The starting design is a 118-residue nanobody that sits against a capsid protein from Weissella, touching it with all three CDR loops and part of the framework. The structures are modeled, so every effect on binding is a prediction rather than a measurement.

Target sequence: MNNDNFLEQLQRSLNNNLELPLQVKRTFLTDEPSIALFPVPGGGVTTEYWDGTKDMDYMWQLMVQVNSAEQAATAMWAIYGYLADDELEVNSSDGSYIFNSMQIQQPTLEGEKNGMIVWSISGTAKLTIENTEE

Starting nanobody: QVQLQESGGGLVQAGGSLRLSCAGSGRTSILDVMAWFRQAPGKEREFVSSINFDDGDIVYRDSVKGRFTIARDNAANAVYLQMNSLKPEDTAVYYCAALSYRRQGDYWGQGTQVTVSS

Backbone model:
């Protein structure tokens, strides 16, 4: 299953289309101001078709950790608004998947950590992986 | 299925050094980020250091910068944490963690105890 391009494309989509206080990085949340994007468990193949095509869920989480509560909230609600758009596209750059849709939860204020305000948001990308190998 | 196992913990005097190792078994080629976290009794688990295998980015918690070094052992599919100038506040269980973008998840070791006596 070759879907590791999706998270990179999600990162690029956010960084290219939003004015965020920090660039989104695909990594763990640290003790510094950062915006972390990472996969979470629970996804996988949901349907397999006769021709080897598979539908799958890609589950992910994003966290905004910054010093200013206003900046944190502004960034998170911009991210939510962008990702909740019915016309959202996070297309593959290498043909490894077809993007169908994004299911996204409303942001959660996690509170204060390390003197910084933390917001989180989770989503599930609905992808299709075609079996193109002979 | 990747399994992570920490080693190298122990008791050391303040000012001393320890080297922690994290060995992965299974399909470790799918790992994209490896990191160290720590948890002292009664406290939340906190980030210590990370290394991103995609772009080589290395991050340290502020309180350990200049004292700790994370590195990948290219031959062994392992990551280690060299801890110098240890302080009593570094006392914790240290956990190795990893992310896999492809497997959509994270992996955690069982932890190794580091105790720094004053």
């Amino acid at each position: 299953m070759n879907n590791d391009n999706f998270l990179e494309q999600l990162q690029r989509s956010l960084n290219n289309n939003l004015e965020l206080p920090l660039q989104v990085k695909r990594t763990f949340l640290t003790d510094e101001p950062s915006i972390a994007l990472f996969p979470v468990p629970g996804g996988g193949v949901t349907t397999e078709y006769w021709d080897g095509t598979k539908d799958m869920d890609y589950m992910w989480q994003l966290m905004v950790q910054v010093n200013s509560a206003e900046q944190a909230a502004t960034a998170m609600w911009a991210i939510y608004g962008y990702l909740a758009d019915d016309e959202l596209e996070v297309n593959s750059s290498d043909g490894s998947y077809i993007f169908n849709s994004m299911q996204i939860q409303q942001p959660t204020l996690e509170g204060e950590k390390n003197g910084m305000i933390v917001w989180s948001i989770s989503g599930t990308a609905k992808l299709t992986i075609e079996n193109t190998e002979e | 299925q990747v399994q992570l196992q920490e080693s190298g913990g122990g008791l050391v005097q303040a000012g001393g050094s320890l080297r922690l190792s994290c060995a992965g078994s299974g399909r470790t080629s799918i790992l994209d980020v490896m990191a160290w976290f720590r948890q002292a009794p009664g406290k939340e688990r906190e980030f210590v250091s990370s290394i991103n295998f995609d772009d080589g980015d290395i991050v340290y918690r502020d309180s350990v910068k200049g004292r700790f070094t994370i590195a990948r052992d290219n031959a062994a599919n392992a990551v280690y944490l060299q801890m110098n100038s240890l302080k009593p506040e570094d006392t914790a269980v240290y956990y190795c963690a990893a992310l896999s973008y492809r497997r959509q998840g994270d992996y955690w070791g069982q932890g190794t105890q580091v105790t720094v006596s004053s």

Numbering runs sequentially along each chain, not by an antibody scheme. Binder residues V33, A35, F37, A97 and L99 gather around target F28, which lies in a loop. CDR3 also reaches the target's strands, while binder D54, D57, R61 and K65 form salt bridges with target R26, K25, D31 and E32, respectively. Each trial mutates the baseline, the best nanobody so far.

Q: In CDR3, Y101 rests against target L7 and R26 and hydrogen-bonds with R26 and Y58, while R102 grazes the target's N-terminus. What do Y101->R and R102->K do together?

A: Predicted affinity falls sharply, and no reliable pose emerges. Placing arginine beside target R26 may cause repulsion, though the two mutations are not separated.

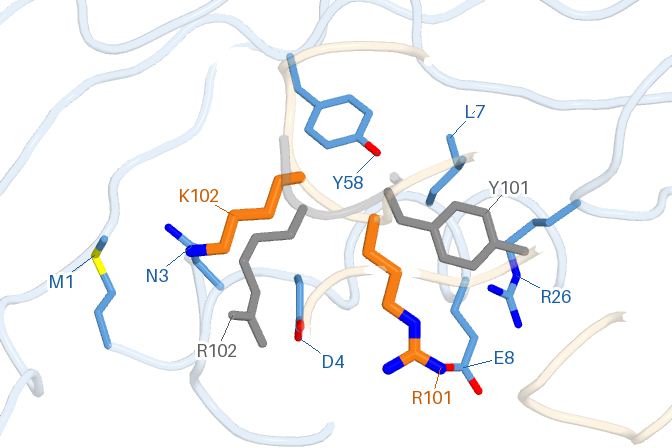
Y101->R and R102->K near target L7, R26 and Y58, with old side chains gray, new ones orange and target residues blue. In every panel, a dashed line is a polar contact in that particular model; the text goes by what most predictions agree on, which may be fewer bonds.

Q: L99 in CDR3 lies against target T27, F28 and F38. What happens with L99->G?

A: The calculation strongly disfavors it, and the nanobody's placement becomes uncertain. Glycine has no side chain, so it probably leaves a hollow beside two aromatic rings.

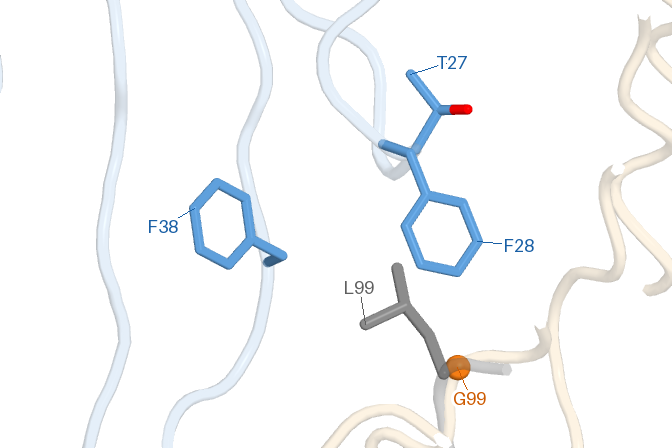
L99->G with target T27, F28 and F38.

Q: Q104 in CDR3 touches target Y58 and hydrogen-bonds to the backbone of target M59. How does Q104->N fare?

A: Predicted binding is weaker. The shorter asparagine touches target Y58 and M59 and bonds to the backbone of V40 and M59, so the contacts do not explain the loss.

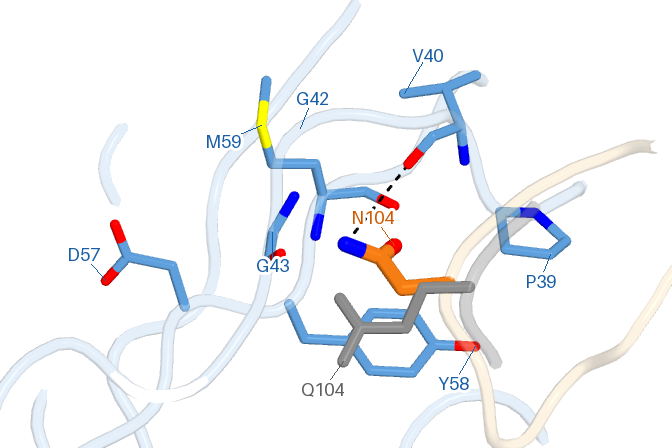
Q104->N with target V40, Y58 and M59.

Q: Binder Y101 leans on target L7 and R26, and its hydroxyl bonds to the R26 backbone. What follows from Y101->F?

A: Predicted affinity rises, and this becomes the baseline. Phenylalanine gives up that bond but keeps the packing and its own backbone bond to target Y58, adding contact with P39. A wholly nonpolar ring may settle better between leucine and proline.

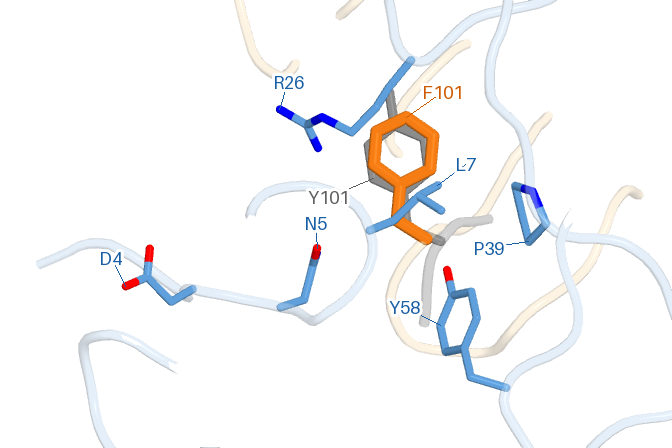
Y101->F with target L7, R26, P39 and Y58.

Q: N52 in CDR2 hydrogen-bonds to the backbone of target R26, and R103 in CDR3 has no lasting contact. What about N52->D with R103->A?

A: The pair is favored by the calculation, and both are carried forward. D52 only brushes target R26, A103 has no lasting contact either, and binder D54 loses its salt bridge to R26. The contacts do not account for the gain, and neither mutation can be credited alone.

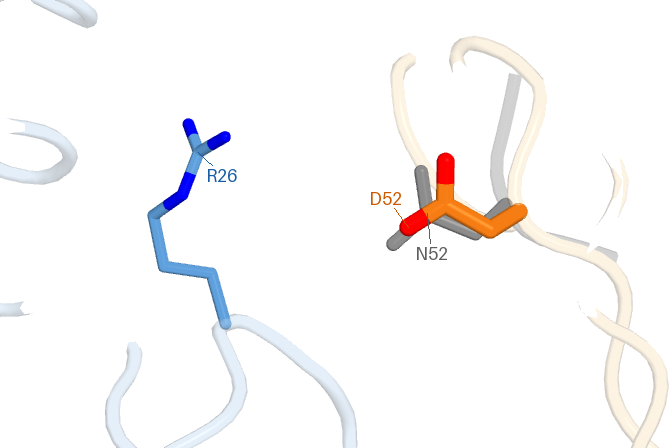
N52->D with target R26.

Q: V33 in CDR1 touches target F28, and G105 in CDR3 skims target P39. What comes of V33->Y with G105->S?

A: The design is much less likely to bind, by the model, and has no dependable pose. Both residues grow, so crowding at either site is plausible.

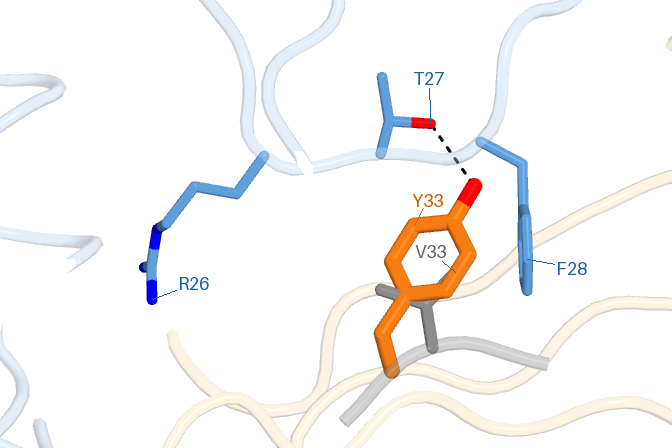
V33->Y with target R26, T27 and F28.

Q: Binder L99 now contacts target T27 and F28, while F101 meets target D4, L7, R26 and P39 and bonds to Y58. How do L99->S and F101->P fare?

A: Predicted binding is far weaker, with no trustworthy placement. Two large hydrophobic side chains disappear, and proline, which lacks a backbone NH, may also disrupt the bond to Y58.

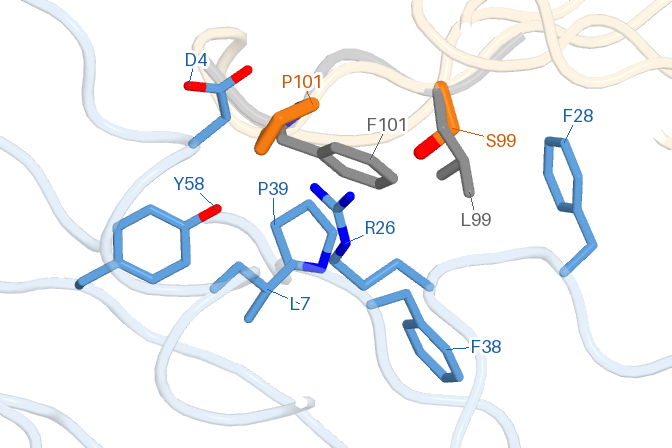
L99->S and F101->P, laid onto the earlier design's pose, near target L7, F28, P39 and Y58.

Q: Binder F101 lies among target L7, R26 and P39, and the R102 backbone now bonds to target N3. What do F101->L and R102->P do?

A: They make a much poorer predicted binder, whose pose is unresolved. Leucine may fill the site less well than a flat ring, or proline may distort CDR3.

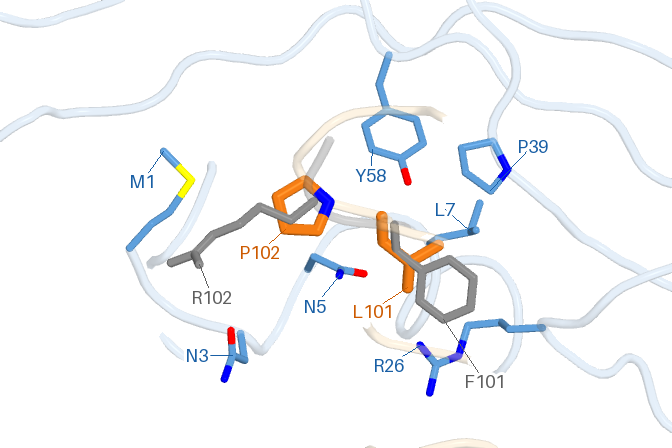
F101->L and R102->P with target N3, L7, R26 and P39.

Q: A97, at the base of CDR3, touches target F28. What is the effect of A97->H?

A: Predicted affinity falls steeply. Histidine still contacts F28, but its larger, more polar ring probably fits badly in a space suited to a methyl group.

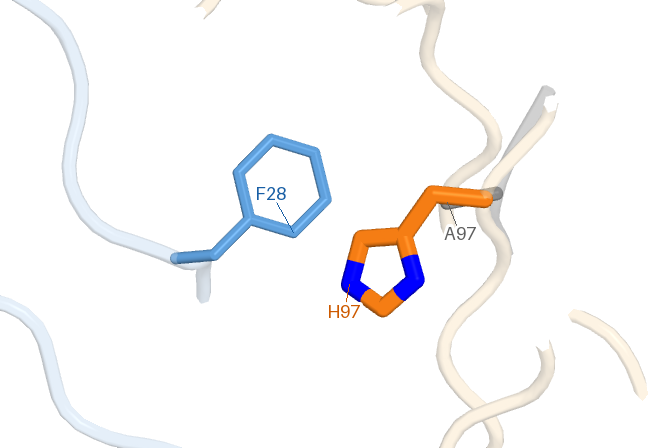
A97->H with target F28.

Q: Binder V33 also borders target F28. What does V33->M do by itself?

A: It is heavily disfavored by the calculation, although methionine touches both target T27 and F28. Compact valine may cradle the ring better than a long, flexible chain does.

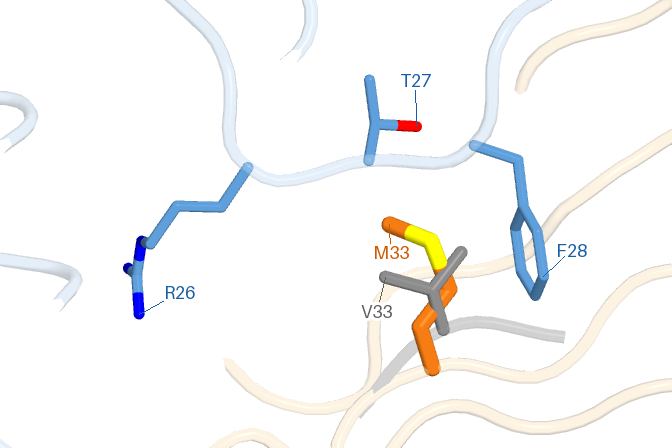
V33->M with target R26, T27 and F28.

Q: D57 in CDR2 pairs with target K25, and binder F101 presses on the target patch around L7 and P39. What about D57->L with F101->I?

A: Predicted binding is much weaker, and no convincing pose is found. A salt bridge and an aromatic ring are removed together, so either loss could contribute.

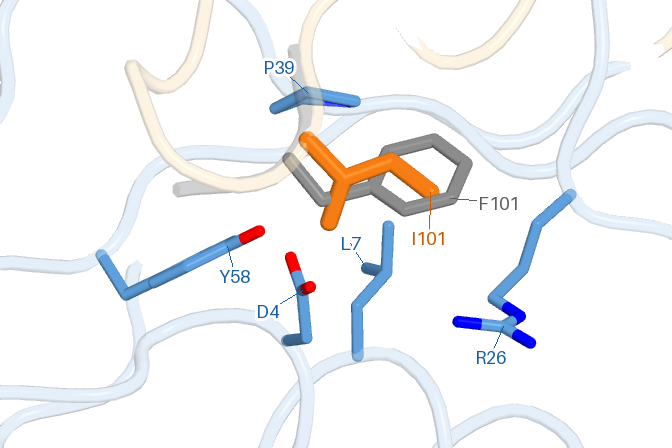
F101->I with target L7, R26, P39 and Y58.

Q: D106 in CDR3 has no consistent contact with the target. What happens with D106->Q?

A: The result is a better predicted binder and becomes the baseline. Glutamine hydrogen-bonds to the backbone of target P39, binder L99 gains contact with P39, and Q104 bonds to the backbone of target D57. Unlike aspartate, glutamine can donate a hydrogen bond, which may draw CDR3 against the strands.

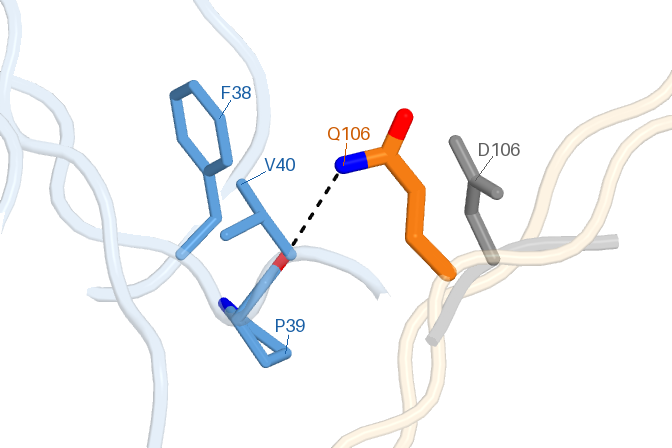
D106->Q with target F38, P39 and V40.

Q: Binder V33 touches target F28, and L99 now spans target T27, F28, F38 and P39. How do V33->A and L99->K fare?

A: The model finds this design far less likely to bind and cannot place it reliably. Burying a charged lysine is probably costly, and alanine may cover F28 less fully.

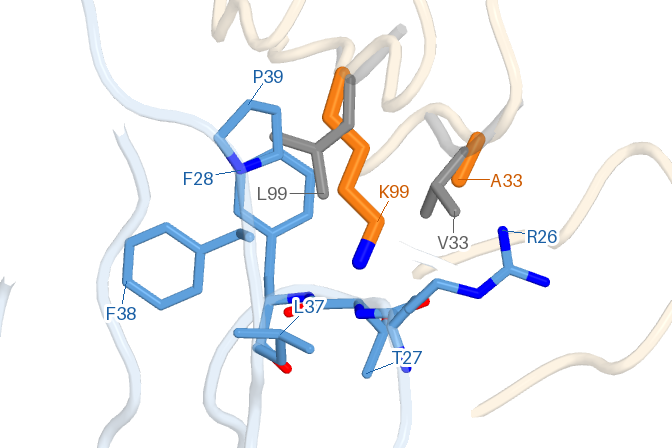
V33->A and L99->K, laid onto the earlier design's pose, near target T27, F28, F38 and P39.

Q: With binder L99 covering that same patch, what does L99->S do alone?

A: Predicted affinity falls a long way. Serine retains only target F28. Binder Q106 now touches F28 too, but the bonds from Q104 and Q106 to the target backbone vanish, suggesting that leucine also steadies the surrounding loop.

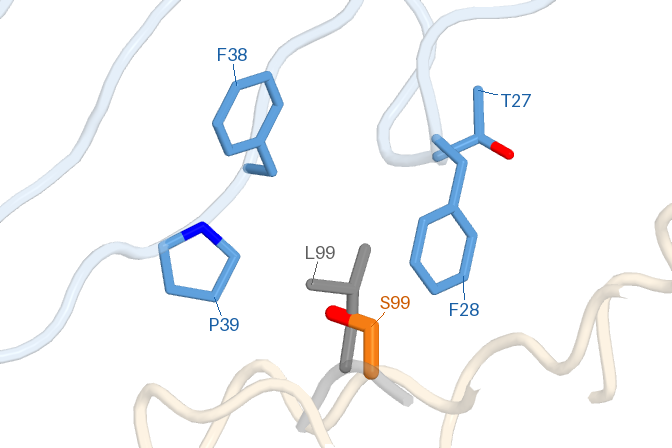
L99->S with target T27, F28, F38 and P39.

Q: Binder D57 forms a salt bridge with target K25. What follows from D57->T?

A: Predicted binding is about the same, and the baseline stands. Threonine makes no persistent contact, so the bridge appears dispensable. That points toward F101->I in the earlier paired loss, though leucine at 57 is not tested alone.

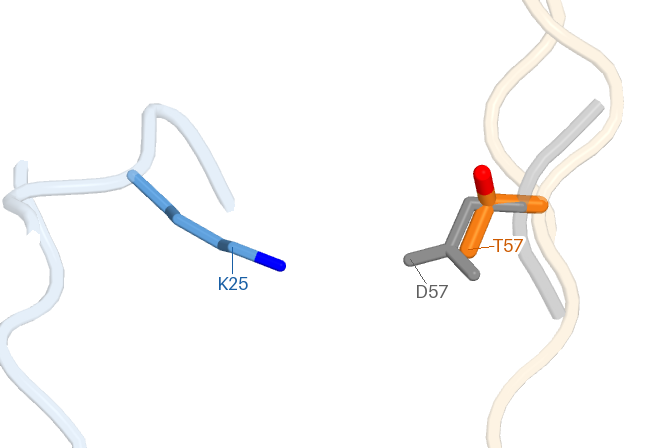
D57->T with target K25.

Q: Binder F101 contacts target L7, R26 and P39, and its backbone bonds to target Y58. What about F101->W?

A: Predicted affinity is essentially unchanged, so phenylalanine stays. Tryptophan makes the same contacts, although binder V59 loses touch with target T30. The site seems to accept a larger aromatic ring without rewarding it.

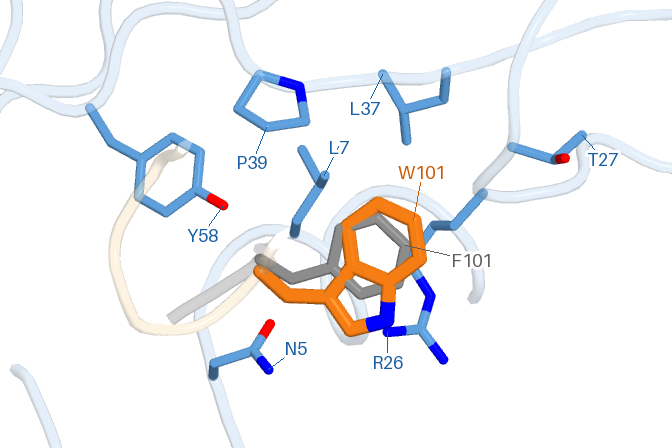
F101->W with target L7, R26, P39 and Y58.

Q: Binder L99 nestles against target T27, F28, F38 and P39. How does the mutation to its isomer, L99->I, fare?

A: The calculation disfavors it, though less severely than serine. Isoleucine keeps the other contacts but misses F38, and binder V59 parts from target T30. Branching nearer the backbone may limit its reach.

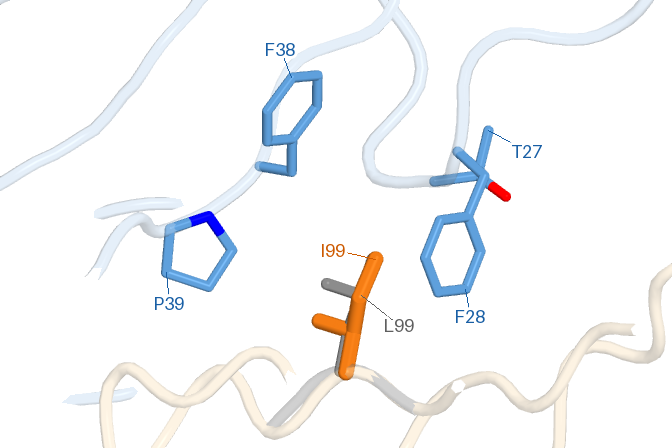
L99->I with target T27, F28, F38 and P39.

Q: Binder Q104 rests on target Y58 and bonds to the backbone of target D57. What does Q104->I do?

A: The design is about as likely to bind, by the model, and glutamine is kept. Isoleucine loses the hydrogen bond but touches target P39 as well as Y58, so added hydrophobic contact may compensate.

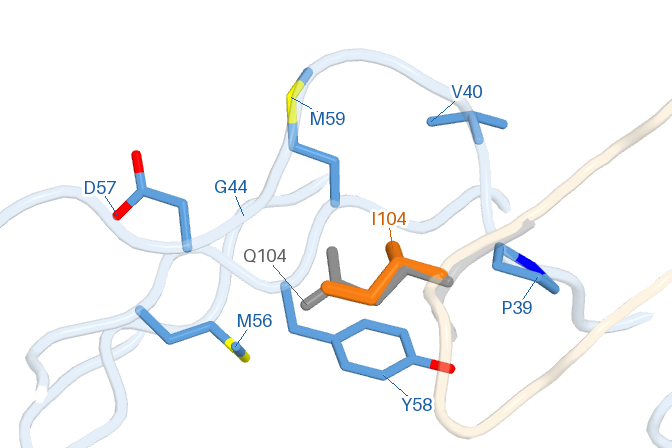
Q104->I with target P39, D57 and Y58.

The best design overall carries N52->D, Y101->F, R103->A and D106->Q. It is a far better predicted binder than the start, and its interface is modeled with confidence.

Final nanobody: QVQLQESGGGLVQAGGSLRLSCAGSGRTSILDVMAWFRQAPGKEREFVSSIDFDDGDIVYRDSVKGRFTIARDNAANAVYLQMNSLKPEDTAVYYCAALSFRAQGQYWGQGTQVTVSS

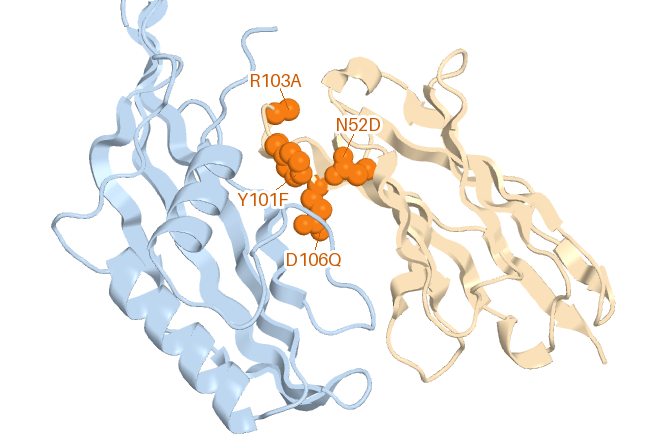
The whole final complex, with the target pale blue, the binder pale orange and the side chains that differ from the start as orange spheres.

The predictions favor a snug hydrophobic cup around target F28, built from binder V33, A35, F37, A97 and L99. Positions 33 and 97 do best staying compact, and position 99 prefers leucine, which also reaches target F38 and P39. Position 101 calls for an aromatic ring against target L7, R26 and P39, with phenylalanine ahead of tyrosine and tryptophan about level with phenylalanine.

Along the target's strands, the predictions favor glutamine at binder position 106 for its bond to the target backbone, and glutamine or isoleucine at 104. D52 and A103 are supported only as a pair, and the salt bridge to target K25 looks optional. The changes to avoid are added bulk at 33 or 97, small or polar residues at 99, asparagine at 104 and probably nonaromatic residues at 101, although those appear only alongside other mutations.